Shaping a nanobody against a putative zinc ribbon protein

The target is a putative zinc ribbon domain-containing protein from Flavobacteriaceae, and the sequence used here may be just one domain of it. Its site spans loops, a short stretch of strand and helical surface, mixing nonpolar and charged side chains.

The target sequence is: MKPLQCQSCGMMFPKEDVGTNRDNSPNEDFCYNCFQNGEFTDHHLTLHNLEIRLLEMAKLHNEISLEEAQQIIRVLPDLKRWRMNHI

The binder, a 124-residue nanobody, starts as: DVQLVESGGGLVQPGGSLRLSCAYSGSFFILLAVDWYRQAPGKERELVAGIRIRYLGGADSTNYADSVKGRFTISRDSAKNTVYLQMNSLKPEDTAVYYCNADVIRGEEEYDYWGQGTQVTVSS

Here is the predicted structure of the unmutated complex.
């Protein structure tokens, strides 16, 4: 089963960890940690704070490798939650 | 790649305690879960306890086989890249080789990795 990429935090996650819509149906765009009951779990999250948290997940909490955190940080601006039009 | 190293096994009397350690390391991975399994001679490998990693402020979730509930505790010390299995009130039936297993994402795929095992012997 192929993992998905969370369009908020950038983490790859297994299908079992999908976010939920308001009607409790699965939302495959976001992981459960980022999206529940049709809403982002942290409405005040910024790209800067997310980058800090990803590095902390690697350096302090050993939840991901540092190399993985750095790869995620590079792609954050292109994710659905953070995307901007530059043209 | 991901590597797992178990330690902390040994010989203990019934009613005694042991703490097993599973140290994990590697590159380019996301840790999803760590489970402890055990296998006694002539038996199938069975799940003992598991811990599922919750990112971004969530508490890790745990699960246990019925035969060890209330006696065994799985925990993670994230600062040390280590998952522990605290085994209390040990019984002869707990005698087995104990293995840790890590479920990870590497790239776009999910993999699991096994340690080499550590022997636990509960005997008078």
């Amino acid at each position: 089963m192929k993992p998905l990429q969370c369009q908020s935090c950038g983490m790859m996650f297994p299908k079992e960890d999908v976010g939920t819509n308001r009607d409790n149906s699965p939302n495959e765009d976001f992981c459960y940690n980022c999206f529940q009951n049709g809403e982002f779990t942290d409405h005040h999250l910024t790209l800067h704070n997310l980058e800090i948290r990803l590095l902390e997940m690697a350096k302090l909490h050993n939840e991901i490798s540092l190399e993985e955190a750095q790869q995620i940080i590079r792609v954050l601006p292109d994710l659905k939650r953070w995307r901007m039009n530059h043209i | 790649d991901v590597q797992l190293v178990e330690s902390g096994g040994g010989l203990v009397q019934p009613g005694g305690s042991l703490r097993l350690s599973c140290a994990y390391s590697g590159s380019f991975f996301i840790l999803l879960a760590v489970d402890w399994y055990r296998q006694a001679p002539g038996k199938e490998r069975e799940l003992v306890a598991g811990i599922r990693i919750r990112y971004l402020g969530g508490a890790d979730s745990t699960n246990y086989a019925d035969s060890v509930k209330g006696r065994f505790t799985i925990s993670r010390d994230s600062a040390k890249n280590t998952v522990y299995l605290q085994m209390n009130s040990l019984k002869p039936e707990d005698t087995a080789v104990y293995y840790c297993n890590a479920d990870v994402i590497r790239g776009e795929e999910e993999y699991d990795y096994w340690g080499q095992g550590t022997q636990v012997t509960v005997s008078s």

Residues are numbered sequentially along each chain, not by an antibody scheme. All structures and effects on binding are computed predictions rather than measurements.

At the start, the binder's CDR1 loop lies along target residues 63 to 71, CDR2 reaches target Cys9, Asp17 and Met57, and CDR3 meets the target's N-terminal stretch. The framework touches target His61, Asn62 and Glu63. Each step mutates the current lead, the best design so far, and is compared with it.

Do Ser27 to Tyr in CDR1, with Glu108 to Met and Glu110 to Phe in CDR3, make a better or a worse binder? A far worse one, by prediction. Binder Ser27 and Glu108 only graze the target beforehand, and Glu110 sits near the like charge of target Glu16. With three hydrophobic replacements, the complex cannot be placed reliably, so no single mutation can be blamed.

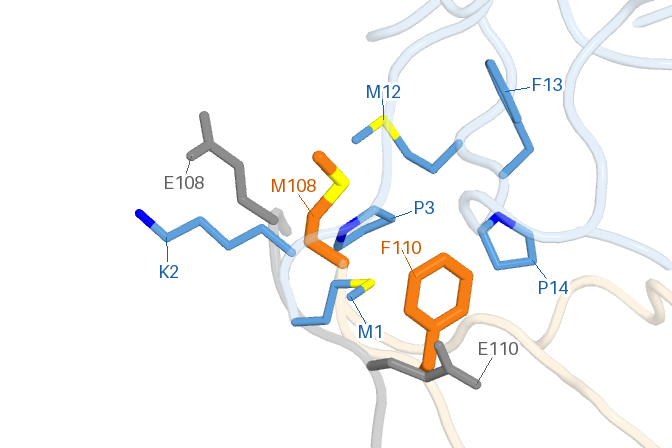
Binder Glu110 to Phe and Glu108 to Met near target Lys2, Pro3, Met12 and Pro14, with old side chains gray, new ones orange and target residues blue. Throughout, dashed lines are the polar contacts of just the one model drawn; only those that persist from model to model count as bonds in the text.

Is the variant with Phe29 to Ile in CDR1, plus Tyr55 to His and Leu56 to Phe in CDR2, worse than the current lead? Yes, it is predicted to be worse. Binder Ile29 keeps the backbone pairing with target Ser65 but loses the other hydrogen bond and the packing there. His55 adds contact with target Glu63, and Phe56 spreads onto target Met11, Leu50 and Leu54. Meanwhile, framework hydrogen bonds to target His61 and Asn62 disappear.

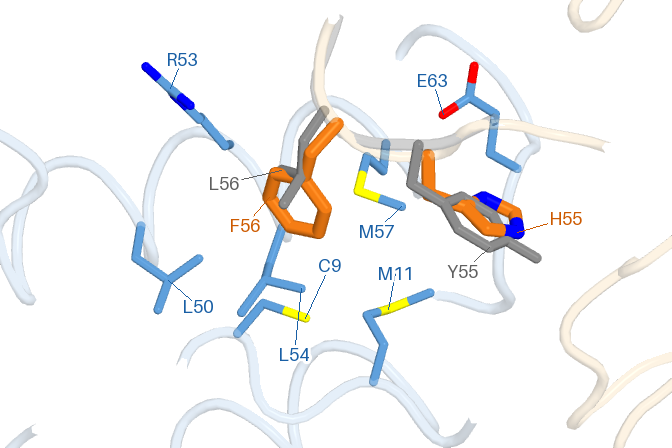
Binder Leu56 to Phe and Tyr55 to His beside target Cys9, Met11, Met57 and Glu63.

Is Gly26 to Gln in CDR1 worth making? Probably not, as binding is predicted to fall. The glycine brushes target Ser65, and the glutamine merely brushes target Asn62. Binder Ser78 gains hydrogen bonds, but Tyr24 and Phe28 lose theirs to target Asn62 and Ser65. The larger residue may shift the loop without earning a firm contact.

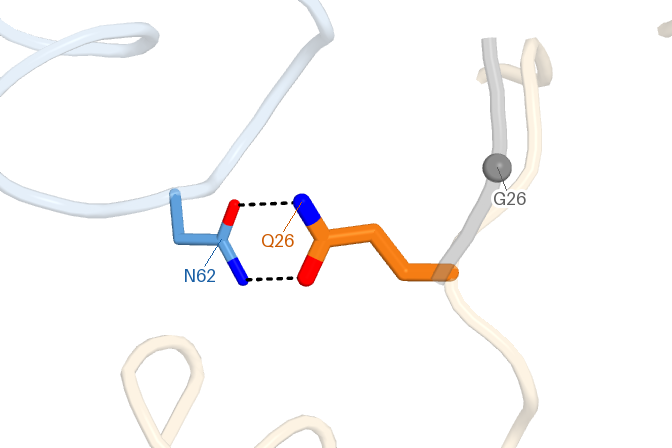
Binder Gly26 to Gln beside target Asn62.

How would you judge Phe28 to Asp, Tyr55 to His and Gly107 to Asp, one in each CDR? Predicted binding is far worse, with no dependable pose. In the lead, binder Phe28 rests on target Glu67 and Gln71, Tyr55 on target Met11 and Met57, and Gly107 skims target Met12. Aspartates could be unwelcome beside a glutamate or a methionine, though their effects are not separated here.

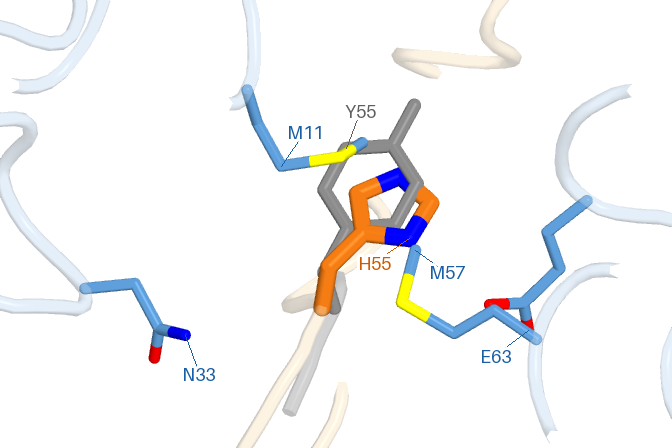
Binder Tyr55 to His near target Met11, Asn33, Met57 and Glu63.

Does Leu56 to Phe alone leave the binder worse off? No, it is predicted to be better, and it becomes the current lead. The leucine packs against target Cys9, Arg53 and Met57. The ring keeps these and adds target Met11 and Leu50, apparently covering this largely nonpolar patch more fully. The earlier loss with Phe56 therefore probably involves its companion mutations.

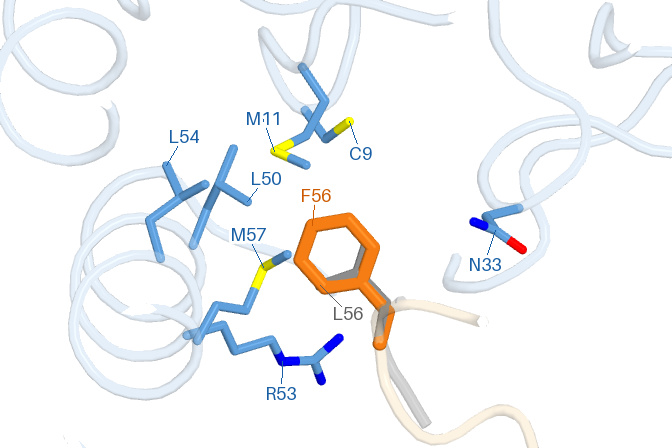
Binder Leu56 to Phe among target Cys9, Met11, Leu50, Arg53 and Met57.

What about Phe29 to Tyr in CDR1? Probably not worth it, since a large drop in binding is predicted. Both rings make the same contacts with target Ser65, so the local picture does not explain the result. Elsewhere, binder Tyr24 and Arg76 lose hydrogen bonds to the backbone of target Asn62 and His61, and binder Ile53 leaves target Glu63.

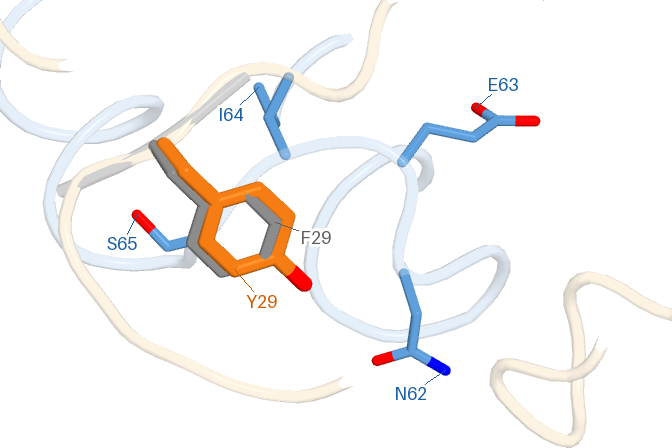
Binder Phe29 to Tyr beside target Asn62, Glu63, Ile64 and Ser65.

Will Ser27 to Lys, Phe28 to Tyr and Tyr55 to Trp improve the binder or set it back? They set it far back in the prediction. Binder Ser27 has little contact to lose, but Phe28 holds target Ser65, Glu67 and Gln71, and Tyr55 covers target Met11, Met57 and Glu63. All three side chains grow, so crowding is possible, but no trustworthy pose remains to check.

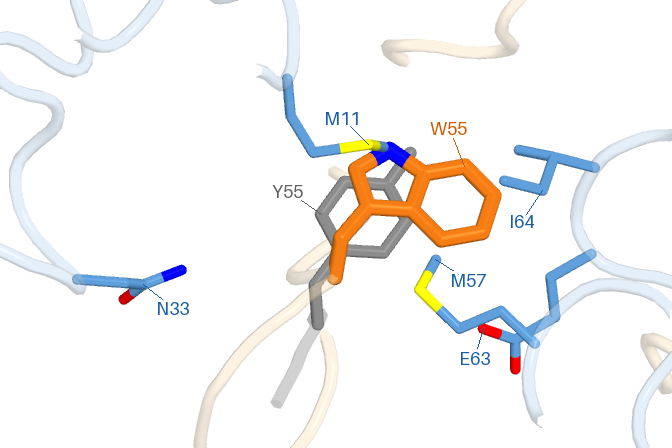
Binder Tyr55 to Trp near target Met11, Met57, Glu63 and Ile64.

Is the combination of Gly26 to Gln, Phe29 to Tyr and, in CDR2, Gly58 to Ile worse than the current lead? No, predicted binding improves, and all three are carried forward. Binder Gln26 now hydrogen-bonds to the backbone of target Ala58, and Tyr29 to that of target Asn62. Binder Ile58 packs on target Asn33 and Thr41, where glycine has no steady contact. Binder Arg54 also gains a salt bridge to target Asp17, although Tyr24 and Phe28 each lose a hydrogen bond.

Both CDR1 mutations fare poorly alone, so it is tempting to credit Ile58. It is never added by itself, however, and the gain belongs to the combination.

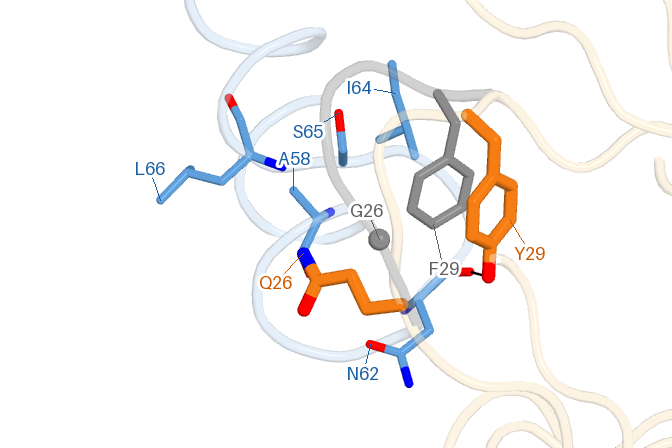
Binder Phe29 to Tyr and Gly26 to Gln near target Ala58, Asn62 and Ser65.

Would you make Glu110 to Leu in CDR3? Probably, yes. A gain in binding is predicted, and the mutation is kept. The glutamate lies close to target Glu16, whereas the leucine packs on target Pro3 and Pro14. Trading a like-charge approach for contact with nonpolar proline rings plausibly helps in this design, despite a few contacts lost in the other loops.

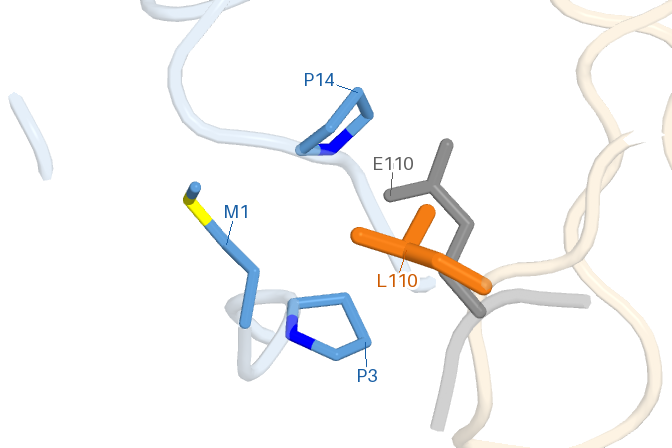
Binder Glu110 to Leu beside target Met1, Pro3 and Pro14.

Does Ile58 to Leu give a better or a worse binder? A worse one is predicted. In the current lead, the isoleucine touches target Tyr32, Asn33 and Thr41, while the leucine keeps only Asn33. A new salt bridge from binder Glu108 to target Lys2 does not make up the difference. The two side chains are isomers, so branching near the backbone seems to fit this surface better.

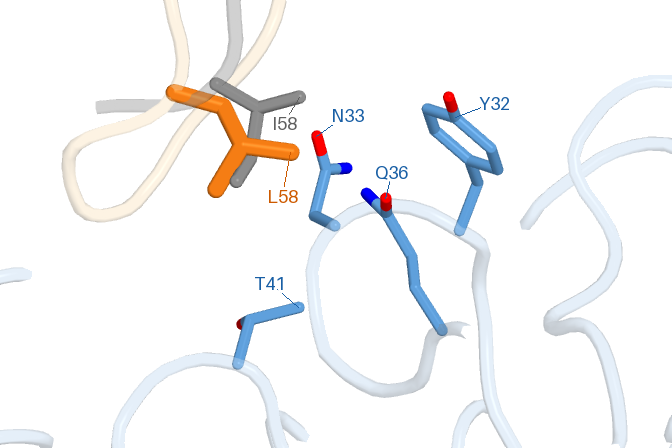
Binder Ile58 to Leu near target Tyr32, Asn33 and Thr41.

Is the Arg54 to Lys variant, in CDR2, worse than the current lead? Yes, far worse by prediction, and it has no reliable pose. The arginine forms a salt bridge with target Asp17 and lies against target Tyr32. Lysine keeps the charge but lacks the flat guanidinium group, which can donate several hydrogen bonds while resting on a ring. Charge alone appears insufficient.

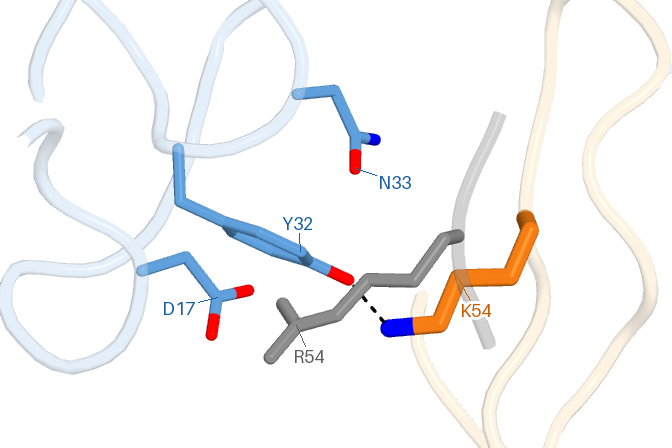
Binder Arg54 to Lys near target Asp17, Tyr32 and Asn33.

Are Arg54 to Tyr, Ile58 to Thr and Glu108 to Asp worth making together? Probably not, as predicted binding falls steeply. Binder Tyr54 hardly reaches target Asp17 and leaves target Tyr32. Thr58 trades the isoleucine's packing for a hydrogen bond to target Asn33, and Asp108 gains a salt bridge to target Lys2. The new polar contacts seem a poor exchange for what CDR2 gives up.

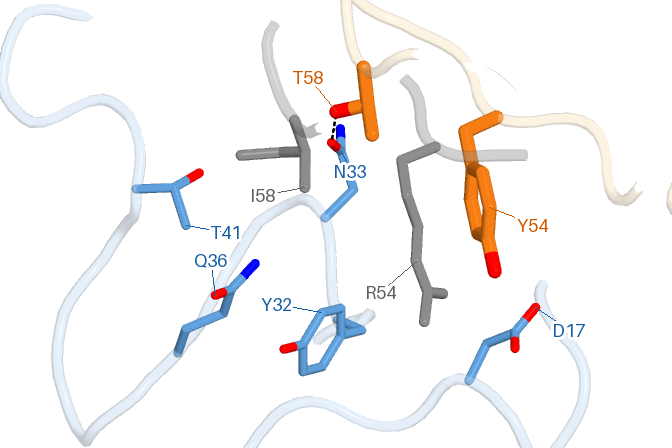
Binder Ile58 to Thr and Arg54 to Tyr near target Asp17, Tyr32, Asn33 and Thr41.

Does Leu32 to Met in CDR1 help or hurt? Neither, as predicted binding stays comparable, and the lead is unchanged. Both side chains pack on target Pro14, and binder Arg52 adds a contact with target Glu16. This position seems to accept more than one hydrophobic shape.

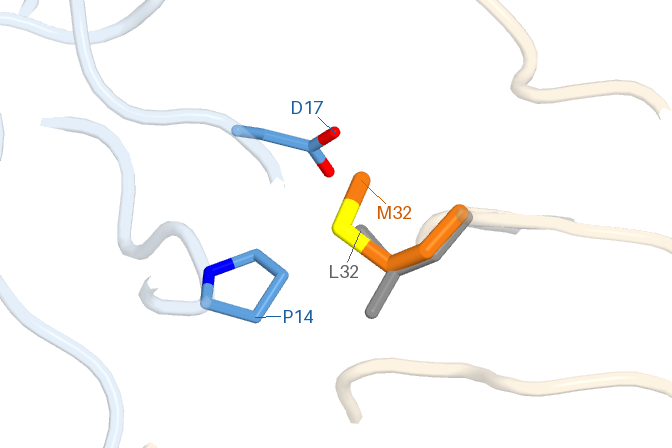
Binder Leu32 to Met beside target Pro14 and Asp17.

Do Arg52 to Gln, Tyr55 to Arg and Phe56 to Tyr, all in CDR2, weaken predicted binding? Yes, by a wide margin. Binder Gln52 loses the salt bridge to target Asp17 and finds no steady partner. Arg55 keeps the backbone hydrogen bond to target Asn33, touches target Met57 and pairs with target Glu63. Tyr56 leaves Met57 while gaining target Cys34 and Leu50. The lost Asp17 pairing is a reasonable suspect, but it is not isolated.

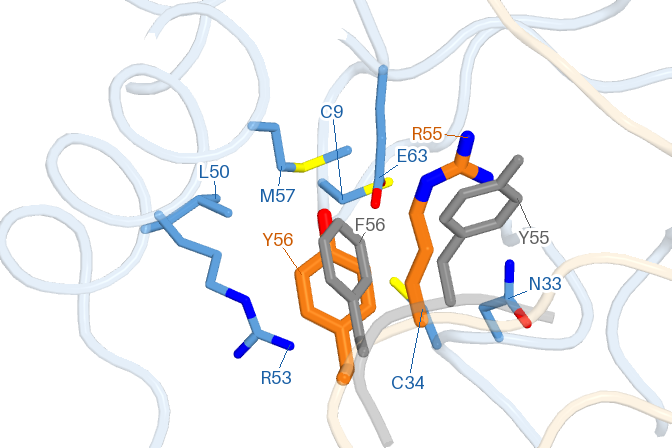
Binder Phe56 to Tyr and Tyr55 to Arg near target Cys9, Arg53, Met57 and Glu63.

Is there anything to gain from Arg54 to Tyr with Leu110 to Val? Probably not, for a large loss of binding is expected. Binder Tyr54 packs on target Tyr32 and Asn33 but cannot form the salt bridge to Asp17. The shorter Val110 keeps target Pro3 and loses Pro14. Both may contribute, and ring packing does not appear to replace the arginine.

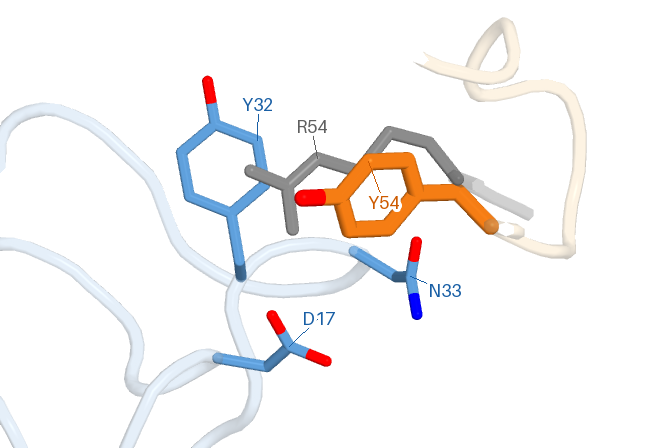
Binder Arg54 to Tyr beside target Asp17, Tyr32 and Asn33.

Where does Arg54 to Pro leave the binder? Far worse off in the prediction, with no credible pose. Proline has neither the charge for target Asp17 nor the arginine's reach toward target Tyr32, and it constrains the backbone. Together with the lysine and tyrosine variants, this suggests a specific need for arginine.

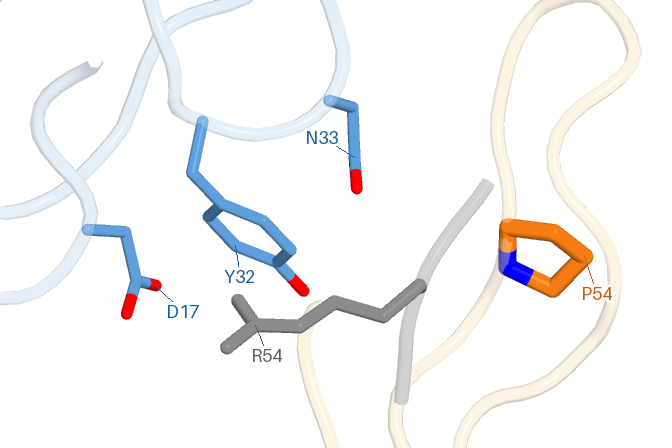
Binder Arg54 to Pro near target Asp17, Tyr32 and Asn33.

Is the variant with Leu32 to Ile and Phe56 to Trp worse than the current lead? No, it is predicted to be better, and both mutations are kept. Binder Ile32 still packs on target Pro14, and Trp56 meets target Cys9, Arg53 and Met57, just as the phenylalanine does in the lead. The larger ring may cover that patch more closely, but the unchanged partners neither explain the gain nor show which mutation supplies it.

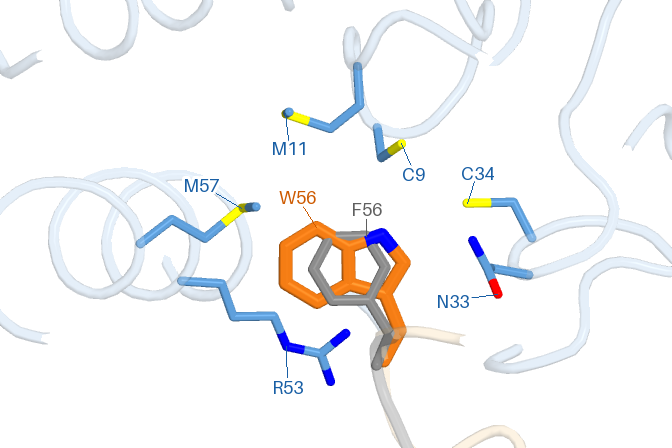
Binder Phe56 to Trp among target Cys9, Met11, Arg53 and Met57.

Is Leu110 to Glu, which restores the starting residue, worth making? Not for binding, since little change is expected, and the lead keeps its leucine. The glutamate gives up target Pro3 and Pro14 and again approaches target Glu16. The earlier advantage of leucine thus seems to depend on the rest of the design, for reasons these contacts do not reveal.

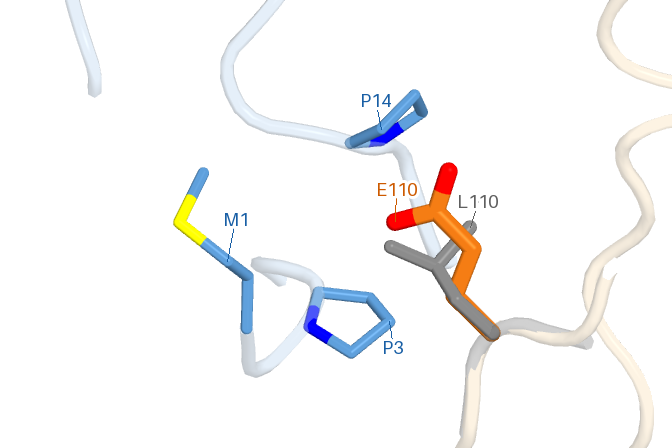
Binder Leu110 to Glu beside target Met1, Pro3 and Pro14.

The best design overall carries Gly26 to Gln, Phe29 to Tyr, Leu32 to Ile, Phe56 by way of Leu56 and onward to Trp, Gly58 to Ile and Glu110 to Leu. It is predicted to bind far better than the start, with a confidently modelled interface.

Its sequence is: DVQLVESGGGLVQPGGSLRLSCAYSQSFYILIAVDWYRQAPGKERELVAGIRIRYWGIADSTNYADSVKGRFTISRDSAKNTVYLQMNSLKPEDTAVYYCNADVIRGEELYDYWGQGTQVTVSS

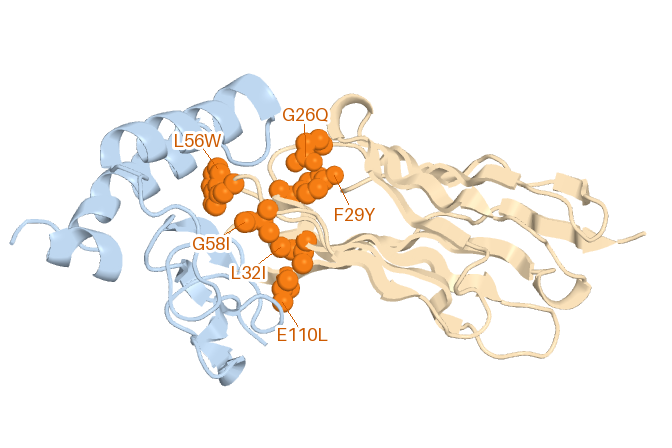
The whole final complex, with the target pale blue, the binder pale orange and side chains that differ from the start shown as orange spheres.

What does this target want from a binder? The predictions point most clearly to CDR2. They favor arginine at binder position 54, pairing with target Asp17 and resting on Tyr32, with binder Arg52 sharing that aspartate. They favor a large aromatic at binder position 56 against target Cys9, Arg53 and Met57, and isoleucine at 58 against target Asn33 and Thr41. Binder Tyr55 adds a backbone hydrogen bond to target Asn33.

In the final model, binder Gln26, Phe28 and Tyr29 hydrogen-bond to the backbone of target Asn62 and Glu63, while binder Ile30 packs on target Met11 and Ile64. Binder position 32 takes various hydrophobic side chains against target Pro14. In CDR3, Ile105 covers target Pro3, Met12 and Phe13, Glu109 pairs with target Lys2, and leucine at 110 helps in one setting but is neutral in another.

The predictions argue against replacing binder Arg54, even with lysine, and against swapping Ile58 for leucine. Changes at binder positions 27, 28 and 55 appear only in losing combinations, which calls for caution. Mutations at 26 and 29 are favored only together with Ile58, so they are best judged in the company of the rest of the design.